# Fitting a nanobody to a MarR-family regulator

A proline near the end of a helix is the landmark of this site: it offers a binder both a nonpolar ring to pack against and a backbone carbonyl to accept a hydrogen bond. The target was a DNA-binding transcriptional regulator of the MarR family, and the binder a nanobody of 113 residues. All structures and binding outcomes here were computed, and none was measured.

Target sequence: MDFARAKQVNDAVRTLAMRHRAAAAQLLAPLGLHPGQEVLLLELHASGPRTQAQLAAASGCEPPTITGSVRRLEAAGLVVRRPSPTDGRATIVELSDRARSLLPALEDAWCELAARTLAAVSTDPDGLTATLAEAAEGLRPPG

Starting nanobody: QVQLVESGGGLVQPGRSLRLSCAASGYLGSYNLVAWYRQAPGKQRELVASILISGITNYADSVKGRFTISRDNGKNTVYLQMNSLKPEDTAVYYCNVGAGRYWGQGTQVTVSS

Predicted starting complex, target first:
């Protein structure tokens, strides 16, 4: 692949990522949320209580990043932490009642973000999710 | 789809109060999050207040303690009680539902001595 084509590919990915994050920030602001926080809340909603290690694995975050994010969510009253009943060194993170009250509005914002992302896509909009998922999987670090 | 009509704006002196209303053409309870935004001349539209169907509210720092958002789903109406108005509150105020999908035409609030 020559540089001109490589630049087209990398610029497209960067522009989409930047604009998607900006749109997410606008849709999350009325909920008092910043981009990234919704990922953790949605994961906890889908899977129930999790250790911080499980959240890091599910979200693809490094452990120090997830620790900071959980602390910010706890300070905002959106998660609570408790000791693991099966591993005394592990901390379980779960949604607070305040976060559970936000979930329907968060889901609405997530659906609107997806609708805006697809609104101008004329070439195979139904196949875009699968294509993006394949590309993202191909970039997974070697295990 | 829903139509939104704001009312209650006007010219008032600093320190006074106004109550804005937003009438929705359909059932407001279909929308979990309802919000008020404002746009001052030469500035971007900014969040003022929001309220969930559960009653949980969120406010911009500049209006906390002075403004109160409320909703009456039975009357399909959202309110913004604005107390202790300041010149910097001067803006067109907009009601929003549907996670940014549906907007009213706005009502002008001017705070001037």
């Amino acid at each position: 692949m020559d540089f001109a084509r490589a630049k087209q590919v990398n610029d497209a990915v960067r522009t989409l990522a930047m604009r998607h994050r900006a749109a997410a920030a606008q849709l999350l602001a009325p909920l008092g949320l910043h981009p990234g926080q919704e990922v953790l809340l949605l994961e906890l909603h889908a899977s129930g209580p999790r250790t911080q290690a499980q959240l890091a694995a599910a979200s693809g975050c490094e452990p120090p990043t997830i620790t900071g994010s959980v602390r910010r969510l706890e300070a905002a009253g959106l998660v609570v932490r408790r000791p693991s009943p099966t591993d005394g060194r592990a901390t379980i993170v779960e949604l607070s009642d305040r976060a559970r009250s936000l979930l329907p509005a968060l889901e609405d914002a997530w659906c609107e973000l997806a609708a805006r992302t697809l609104a101008a896509v004329s070439t195979d909009p139904d196949g875009l999710t699968a294509t993006l998922a394949e590309a993202a999987e191909g970039l997974r670090p070697p295990g | 789809q829903v139509q939104l009509v704001e009312s209650g704006g006007g010219l008032v002196q600093p320190g006074r109060s106004l109550r804005l209303s937003c009438a929705a053409s359909g059932y407001l309870g279909s929308y979990n999050l309802v919000a008020w935004y404002r746009q001052a001349p030469g500035k971007q539209r900014e969040l003022v207040a929001s309220i969930l169907i559960s009653g949980i509210t969120n406010y911009a720092d500049s209006v906390k303690g002075r403004f109160t958002i409320s909703r009456d789903n039975g009357k399909n109406t959202v309110y913004l009680q604005m107390n202790s108005l300041k010149p910097e509150d001067t803006a067109v105020y907009y009601c929003n539902v549907g996670a940014g999908r549906y907007w009213g035409q706005g009502t002008q609030v001017t705070v001037s001595s």

Residues are numbered sequentially along each chain, without an antibody numbering scheme. Each candidate was made from the template, the best design so far, and compared with it. Mutations always refer to the nanobody.

## 1. Leu33Pro, Ser54Lys and Asn58Ile

Leu33 in CDR1 packed against the target's Pro30 and Leu31. In CDR2, Ser54 grazed the target's Ser101, and Asn58 brushed its Ala29, Pro30 and Gly32. With all three replaced, predicted affinity fell, and no reliable complex emerged. Proline may have disturbed the backbone at a packing position, but the mutations could not be judged separately.

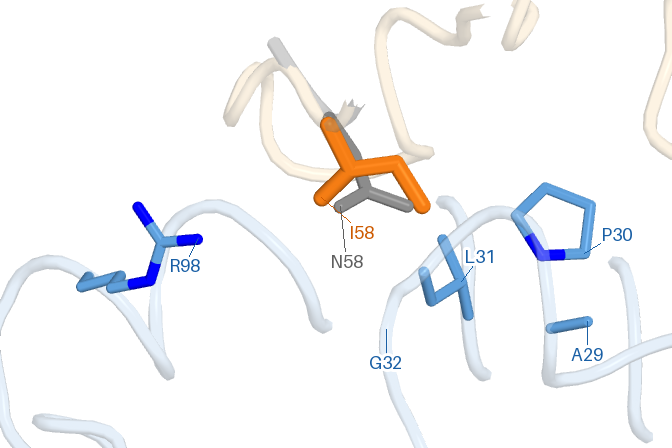
Asn58Ile, overlaid on the template's pose near target Ala29, Pro30 and Leu31, with the old side chain gray, the new one orange and target residues blue. The close-ups each come from a single predicted structure, whose polar contacts are dashed; the text follows the consensus of the predictions, so the two can differ.

## 2. Thr57Lys

Thr57 in CDR2 had no lasting contact with the target. Predicted affinity held about level, and the template stayed. Lysine found no partner either, which probably explains why the added charge mattered so little.

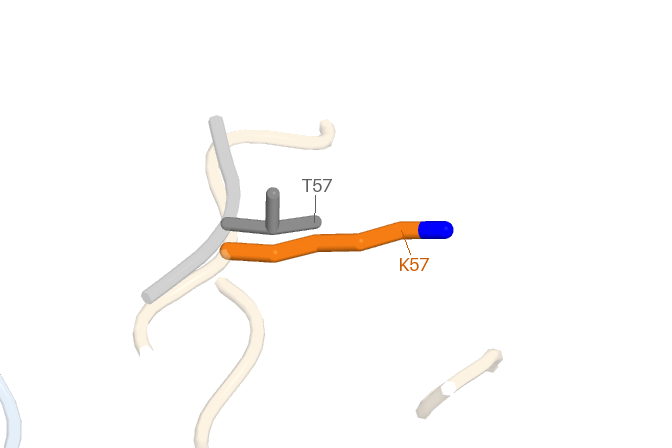
Thr57Lys, with no target residue close enough to be drawn.

## 3. Leu33Tyr

Here the leucine lying against the target's Pro30 and Leu31 was changed alone. The candidate was predicted to bind worse, and its position on the target was uncertain. A broad, rigid ring may fit this nonpolar spot less well than leucine does.

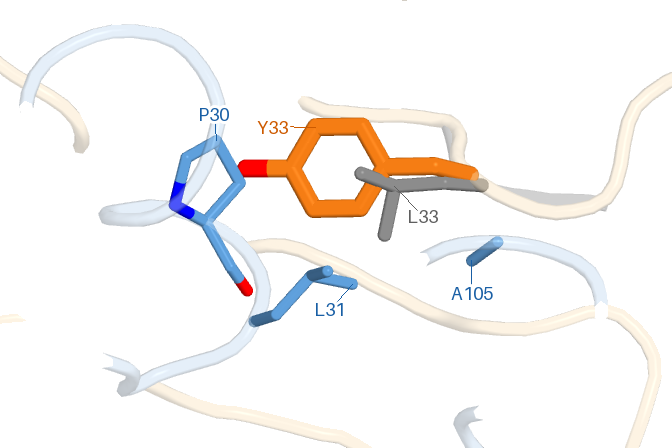
Leu33Tyr, overlaid on the template's pose near target Pro30, Leu31 and Ala105.

## 4. Leu52Ile, Ser54Thr and Asn58Asp

All three mutations lay in CDR2, where Leu52 packed on the target's Leu102 while Ser54 and Asn58 touched the target only lightly. Predicted affinity dropped. Each swap looked modest, yet together they left no dependable pose from which to identify the cause.

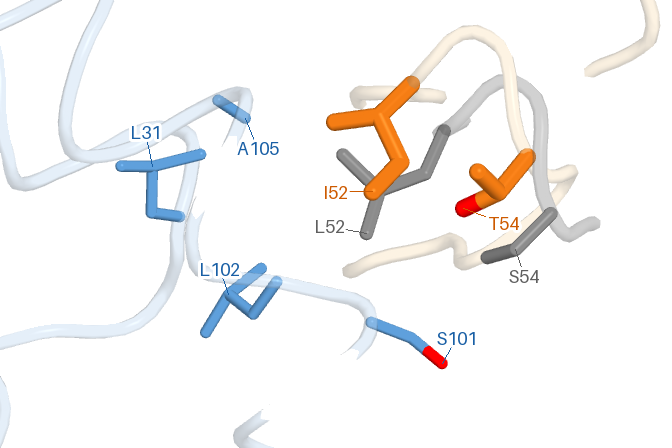
Leu52Ile and Ser54Thr near target Leu31, Ser101 and Leu102.

## 5. Asn32Tyr

Asn32 in CDR1 rested on the target's helical residues Pro104 and Ala105. The tyrosine version was predicted to bind worse and could not be placed with confidence. The loop may sit too close to that helix to admit a large ring.

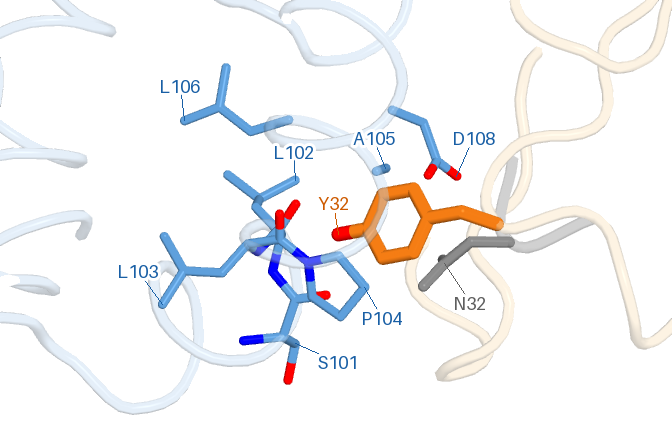
Asn32Tyr, overlaid on the template's pose near target Pro104, Ala105 and Asp108.

## 6. Asn58Ser

This mutation shortened the side chain that skimmed the target's Ala29, Pro30 and Gly32. Predicted affinity fell, again without a trustworthy pose. Serine may have been too short to reach that stretch, though such faint starting contacts explain little.

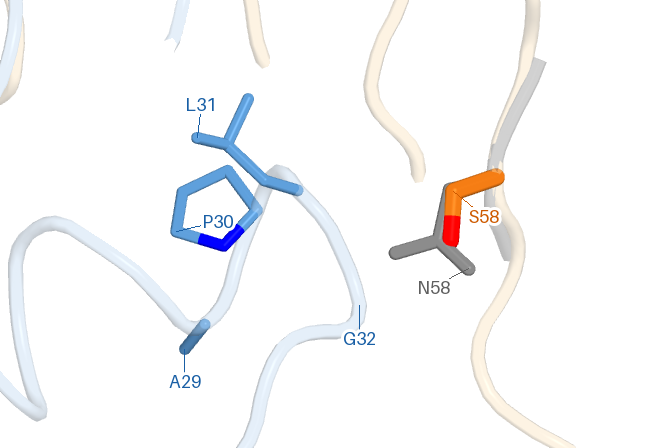
Asn58Ser near target Ala29, Pro30 and Gly32.

## 7. Ala99Phe

Ala99 in CDR3 packed only against the target's Asp108. Predicted affinity rose sharply, and this candidate became the template.

Phe99 packed on the target's Leu27, Asp108 and Ala109, and its backbone formed a hydrogen bond to Arg116. In CDR2, Leu52 gained contact with the target's Ala105, and Ile56 with its Ser101. The ring probably covered nonpolar surface that a methyl group could not reach, bridging two target helices and steadying the whole nanobody.

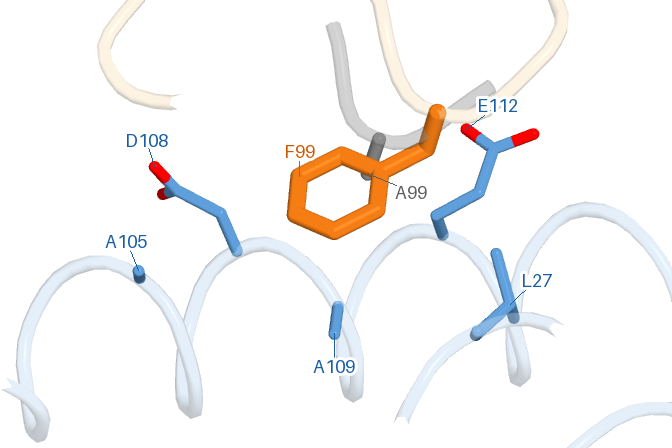
Ala99Phe near target Leu27, Asp108 and Ala109.

## 8. Asn32Arg, Asn58Met and Phe99Ala

In the new template, Asn32 lightly touched the target's Pro104, Ala105 and Asp108, Asn58 hydrogen-bonded to the backbone of its Ala29, and Phe99 lay across its Leu27, Asp108 and Ala109. The candidate was predicted to bind far worse, with no credible pose. Removing the ring was the likeliest cause, although the other mutations may have contributed.

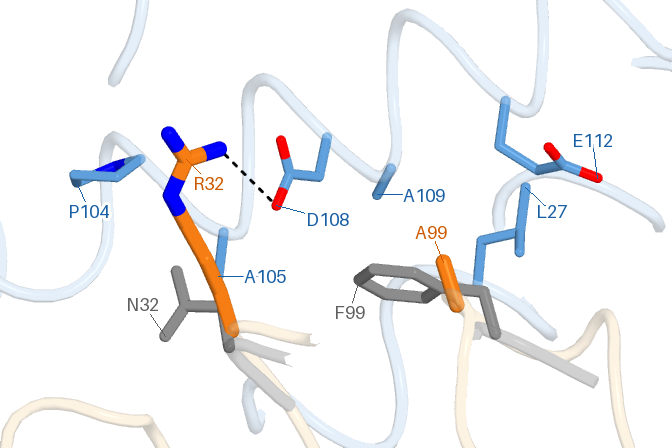
Phe99Ala and Asn32Arg near target Leu27, Pro104 and Asp108.

## 9. Ser30Ile, Asn32Ser and Phe99Ala

The nanobody's Ser30 in CDR1 made no stable contact, Asn32 grazed the target helix around Ala105, and Phe99 reached across to the target's Leu27. Predicted affinity fell steeply, and the binding geometry was unresolved. The return to alanine, shared with the previous candidate, was again the suspect, so little could be learned about the CDR1 mutations.

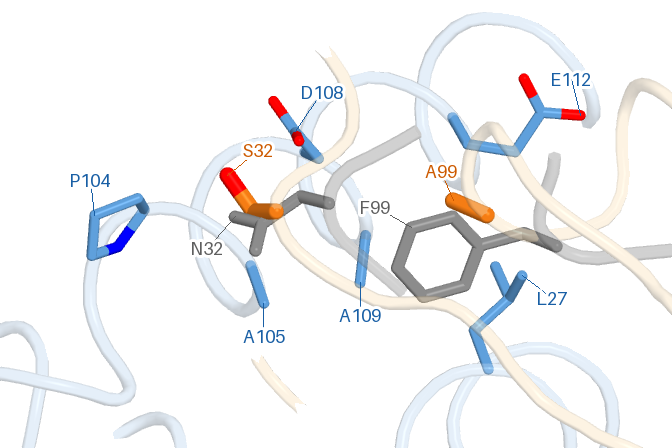
Phe99Ala and Asn32Ser near target Leu27, Ala105 and Asp108.

## 10. Phe99Arg

The ring on the target's Leu27, Asp108 and Ala109 gave way to a long, positively charged side chain. A large fall in predicted affinity followed, and no convincing complex formed. Although the target's acidic Asp108 and Glu112 were nearby, this position seemed to reward nonpolar packing more than charge or size alone.

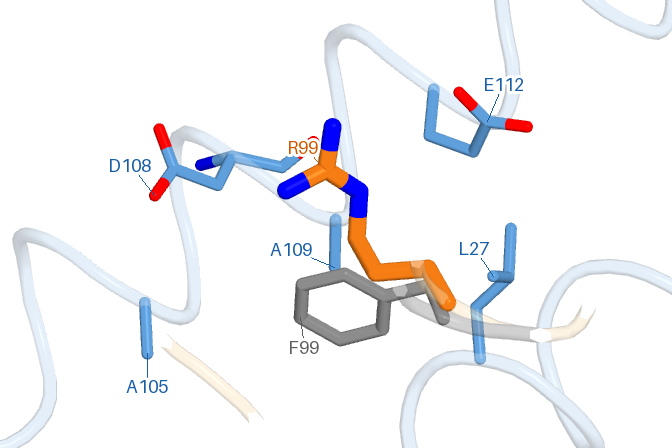
Phe99Arg near target Leu27, Asp108 and Glu112.

## 11. Ser50His

Ser50 in CDR2 packed on the target's Pro30 and hydrogen-bonded to its backbone. With histidine, the nanobody was predicted to bind much worse and had no well-defined pose. Histidine can also donate a hydrogen bond, but its ring was probably too bulky for a spot that suited a short hydroxyl.

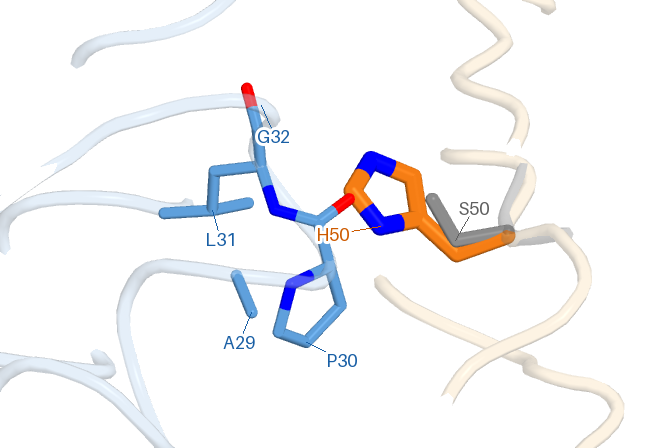
Ser50His, overlaid on the template's pose near target Ala29, Pro30 and Leu31.

## 12. Ser54Thr

Ser54 made only glancing contact with the target's Ser101. Predicted affinity was essentially unchanged, so the template was kept. Thr54 had no regular partner. Phe99 gained packing on the target's Leu31 and Ala105, while Leu52 lost Ala105 and Ile56 lost Ser101, shifts that may have offset one another.

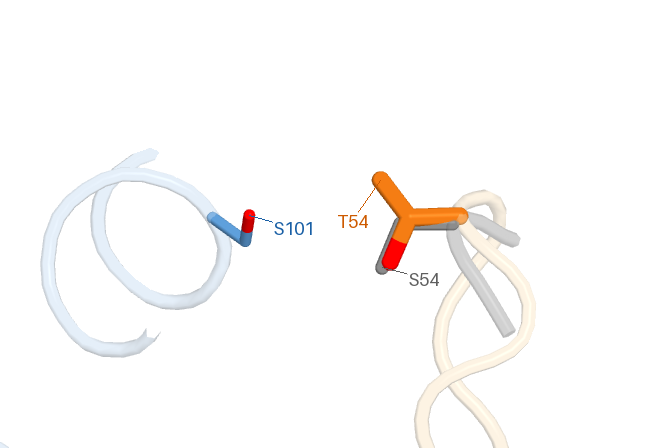
Ser54Thr near target Ser101.

## 13. Asn32Ser, Ser54Asp and Ile56Tyr

Asn32 brushed the target's Pro104, Ala105 and Asp108. In CDR2, Ser54 grazed the target's Ser101 and Ile56 packed against it. This combination was predicted to bind better and replaced the template.

Ser32 packed on the target's Ala105 and hydrogen-bonded to Asp108, while Tyr56 both packed on and hydrogen-bonded to the target's Arg98. Asp54 still only grazed Ser101. Phe99 added contacts with the target's Leu31 and Ala105, and Leu52 lost Ala105. The new hydrogen bonds offered a plausible explanation, but no single mutation could be credited.

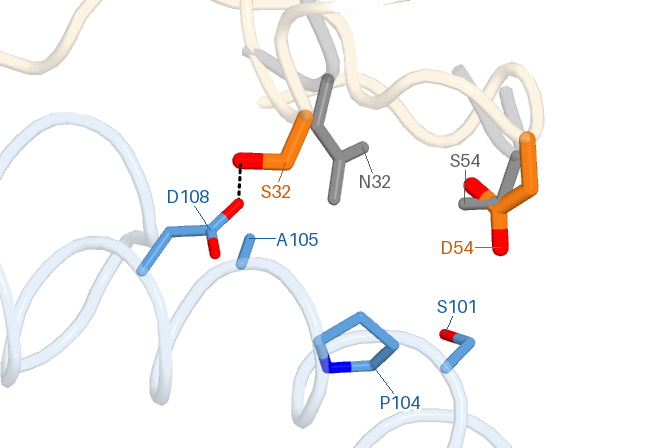
Asn32Ser and Ser54Asp near target Ser101, Ala105 and Asp108.

## 14. Ile53Ser

Ile53 in CDR2 had no persistent contact with the target. The change left predicted affinity about where it was and was not carried forward. Serine also stayed clear of the target, so the position appeared to contribute little in this template.

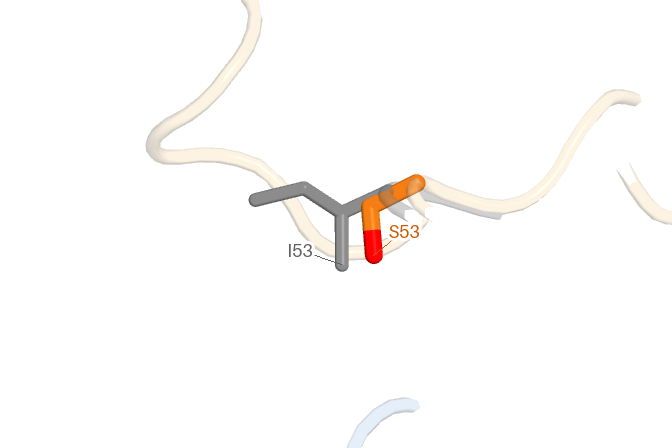
Ile53Ser, with no target residue close enough to be drawn.

## 15. Asn58Ile

Asn58 now skimmed the target from Ala29 through Gly32. The candidate was predicted to bind about as well as the template, which was retained. Ile58 packed on the target's Leu31, perhaps a fair trade for the light contacts of asparagine. An amide was apparently not essential here.

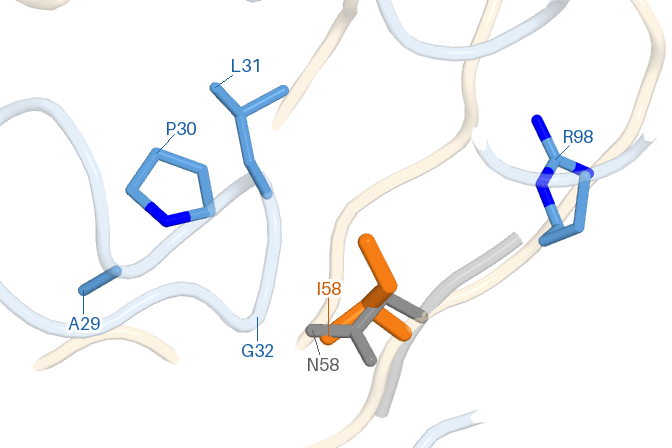
Asn58Ile near target Pro30, Leu31 and Gly32.

## 16. Ser32Ile

Ser32 sat against the target's Ala105 and hydrogen-bonded to its Asp108. Predicted affinity went down. Ile32 packed on Pro104 and Ala105, but its side chain could not make the hydrogen bond, and Leu52 lost contact with the target's Leu102. Nonpolar bulk seemed a poor substitute for a hydroxyl beside a carboxylate.

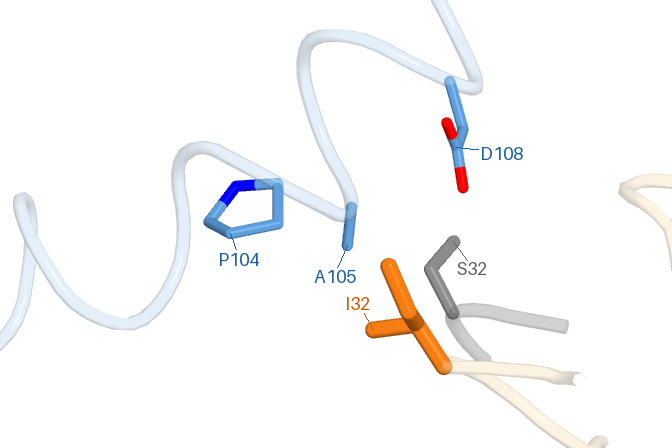
Ser32Ile near target Pro104, Ala105 and Asp108.

## 17. Leu52Gly

This mutation removed the side chain that packed on the target's Leu102. Predicted affinity rose, making this the new template.

Gly52 had no steady contact of its own, but Ser32 gained packing on the target's Asp108, Leu33 on Ala105, and Ile53 on Pro104. Ser50 lost its packing on the target's Pro30, and Phe99 its packing on Leu31. Removing the leucine may have let CDR1 and CDR2 settle closer to the helix carrying Pro104 and Ala105. A residue can touch the target and still hinder its neighbours.

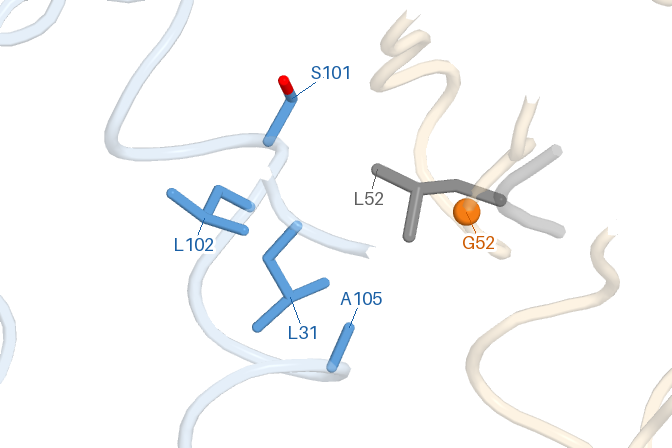
Leu52Gly near target Leu31, Leu102 and Ala105.

## 18. Ser32Thr, Asn58Gly and Arg101Ile

Ser32 packed on the target's Ala105 and Asp108 and hydrogen-bonded to the latter. Asn58 hydrogen-bonded to the backbone of the target's Pro30 and packed on Leu31, and Arg101 in CDR3 formed a salt bridge with the target's Glu112. The candidate was predicted to bind far worse and was set aside.

Thr32 kept the hydrogen bond and added the target's Pro104, which Asp54 also reached. However, Gly58 merely grazed the target's Arg98, Ile101 only brushed Glu112 and Arg116, and Tyr56 lost its hydrogen bond to Arg98. The lost polar interactions probably outweighed the added packing, though their separate costs remained unknown.

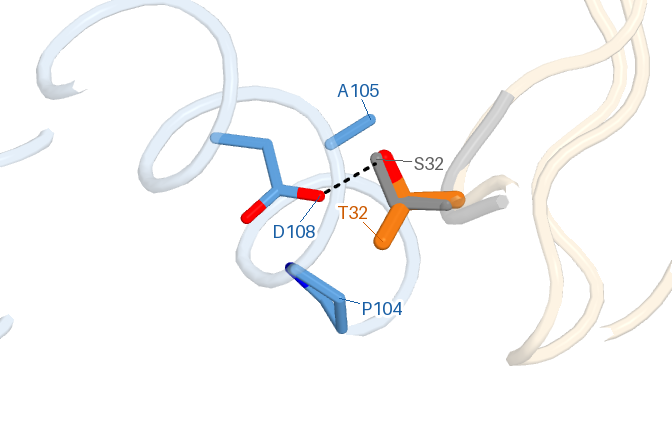
Ser32Thr near target Pro104, Ala105 and Asp108.

## What the predictions favor

The best design was candidate 17, carrying Asn32Ser, Leu52Gly, Ser54Asp, Ile56Tyr and Ala99Phe. It was predicted to bind far better than the starting nanobody, with a confidently modelled interface.

Final nanobody: QVQLVESGGGLVQPGRSLRLSCAASGYLGSYSLVAWYRQAPGKQRELVASIGIDGYTNYADSVKGRFTISRDNGKNTVYLQMNSLKPEDTAVYYCNVGFGRYWGQGTQVTVSS

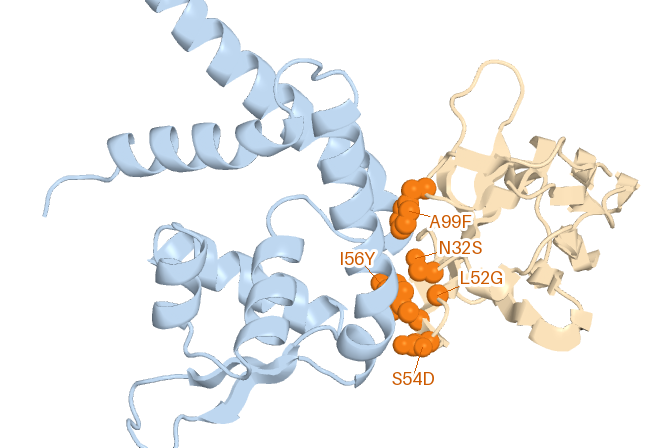
The whole final complex, with the target pale blue, the nanobody pale orange and the side chains that differ from the start as orange spheres.

Above all, the predictions favored a large nonpolar ring at nanobody position 99, over the target's Leu27, Asp108 and Ala109. Around the target's Pro30, they favored leucine at 33 for packing and a small hydroxyl at 50 for the backbone hydrogen bond. Framework Leu47 also packed there but was never varied. Asparagine at 58 bonded to the same backbone, although isoleucine was tolerated in an earlier template.

Along the target helix running from Arg98, the preferred design placed a small hydrogen-bond donor at 32 facing Asp108, and glycine at 52 to leave room. Its Tyr56 lay against the target's Leu31, Arg98, Ser101 and Leu102, hydrogen-bonding to Arg98 and the Leu31 backbone, while its Arg101 paired with the target's Glu112. Neither Tyr56 nor Arg101 was tested alone.

The predictions argued against alanine or arginine at 99, tyrosine or isoleucine at 32, tyrosine at 33, histidine at 50 and serine at 58. They favored adding bulk where nonpolar target surface lay within reach, and keeping side chains small where the nanobody needed to sit close.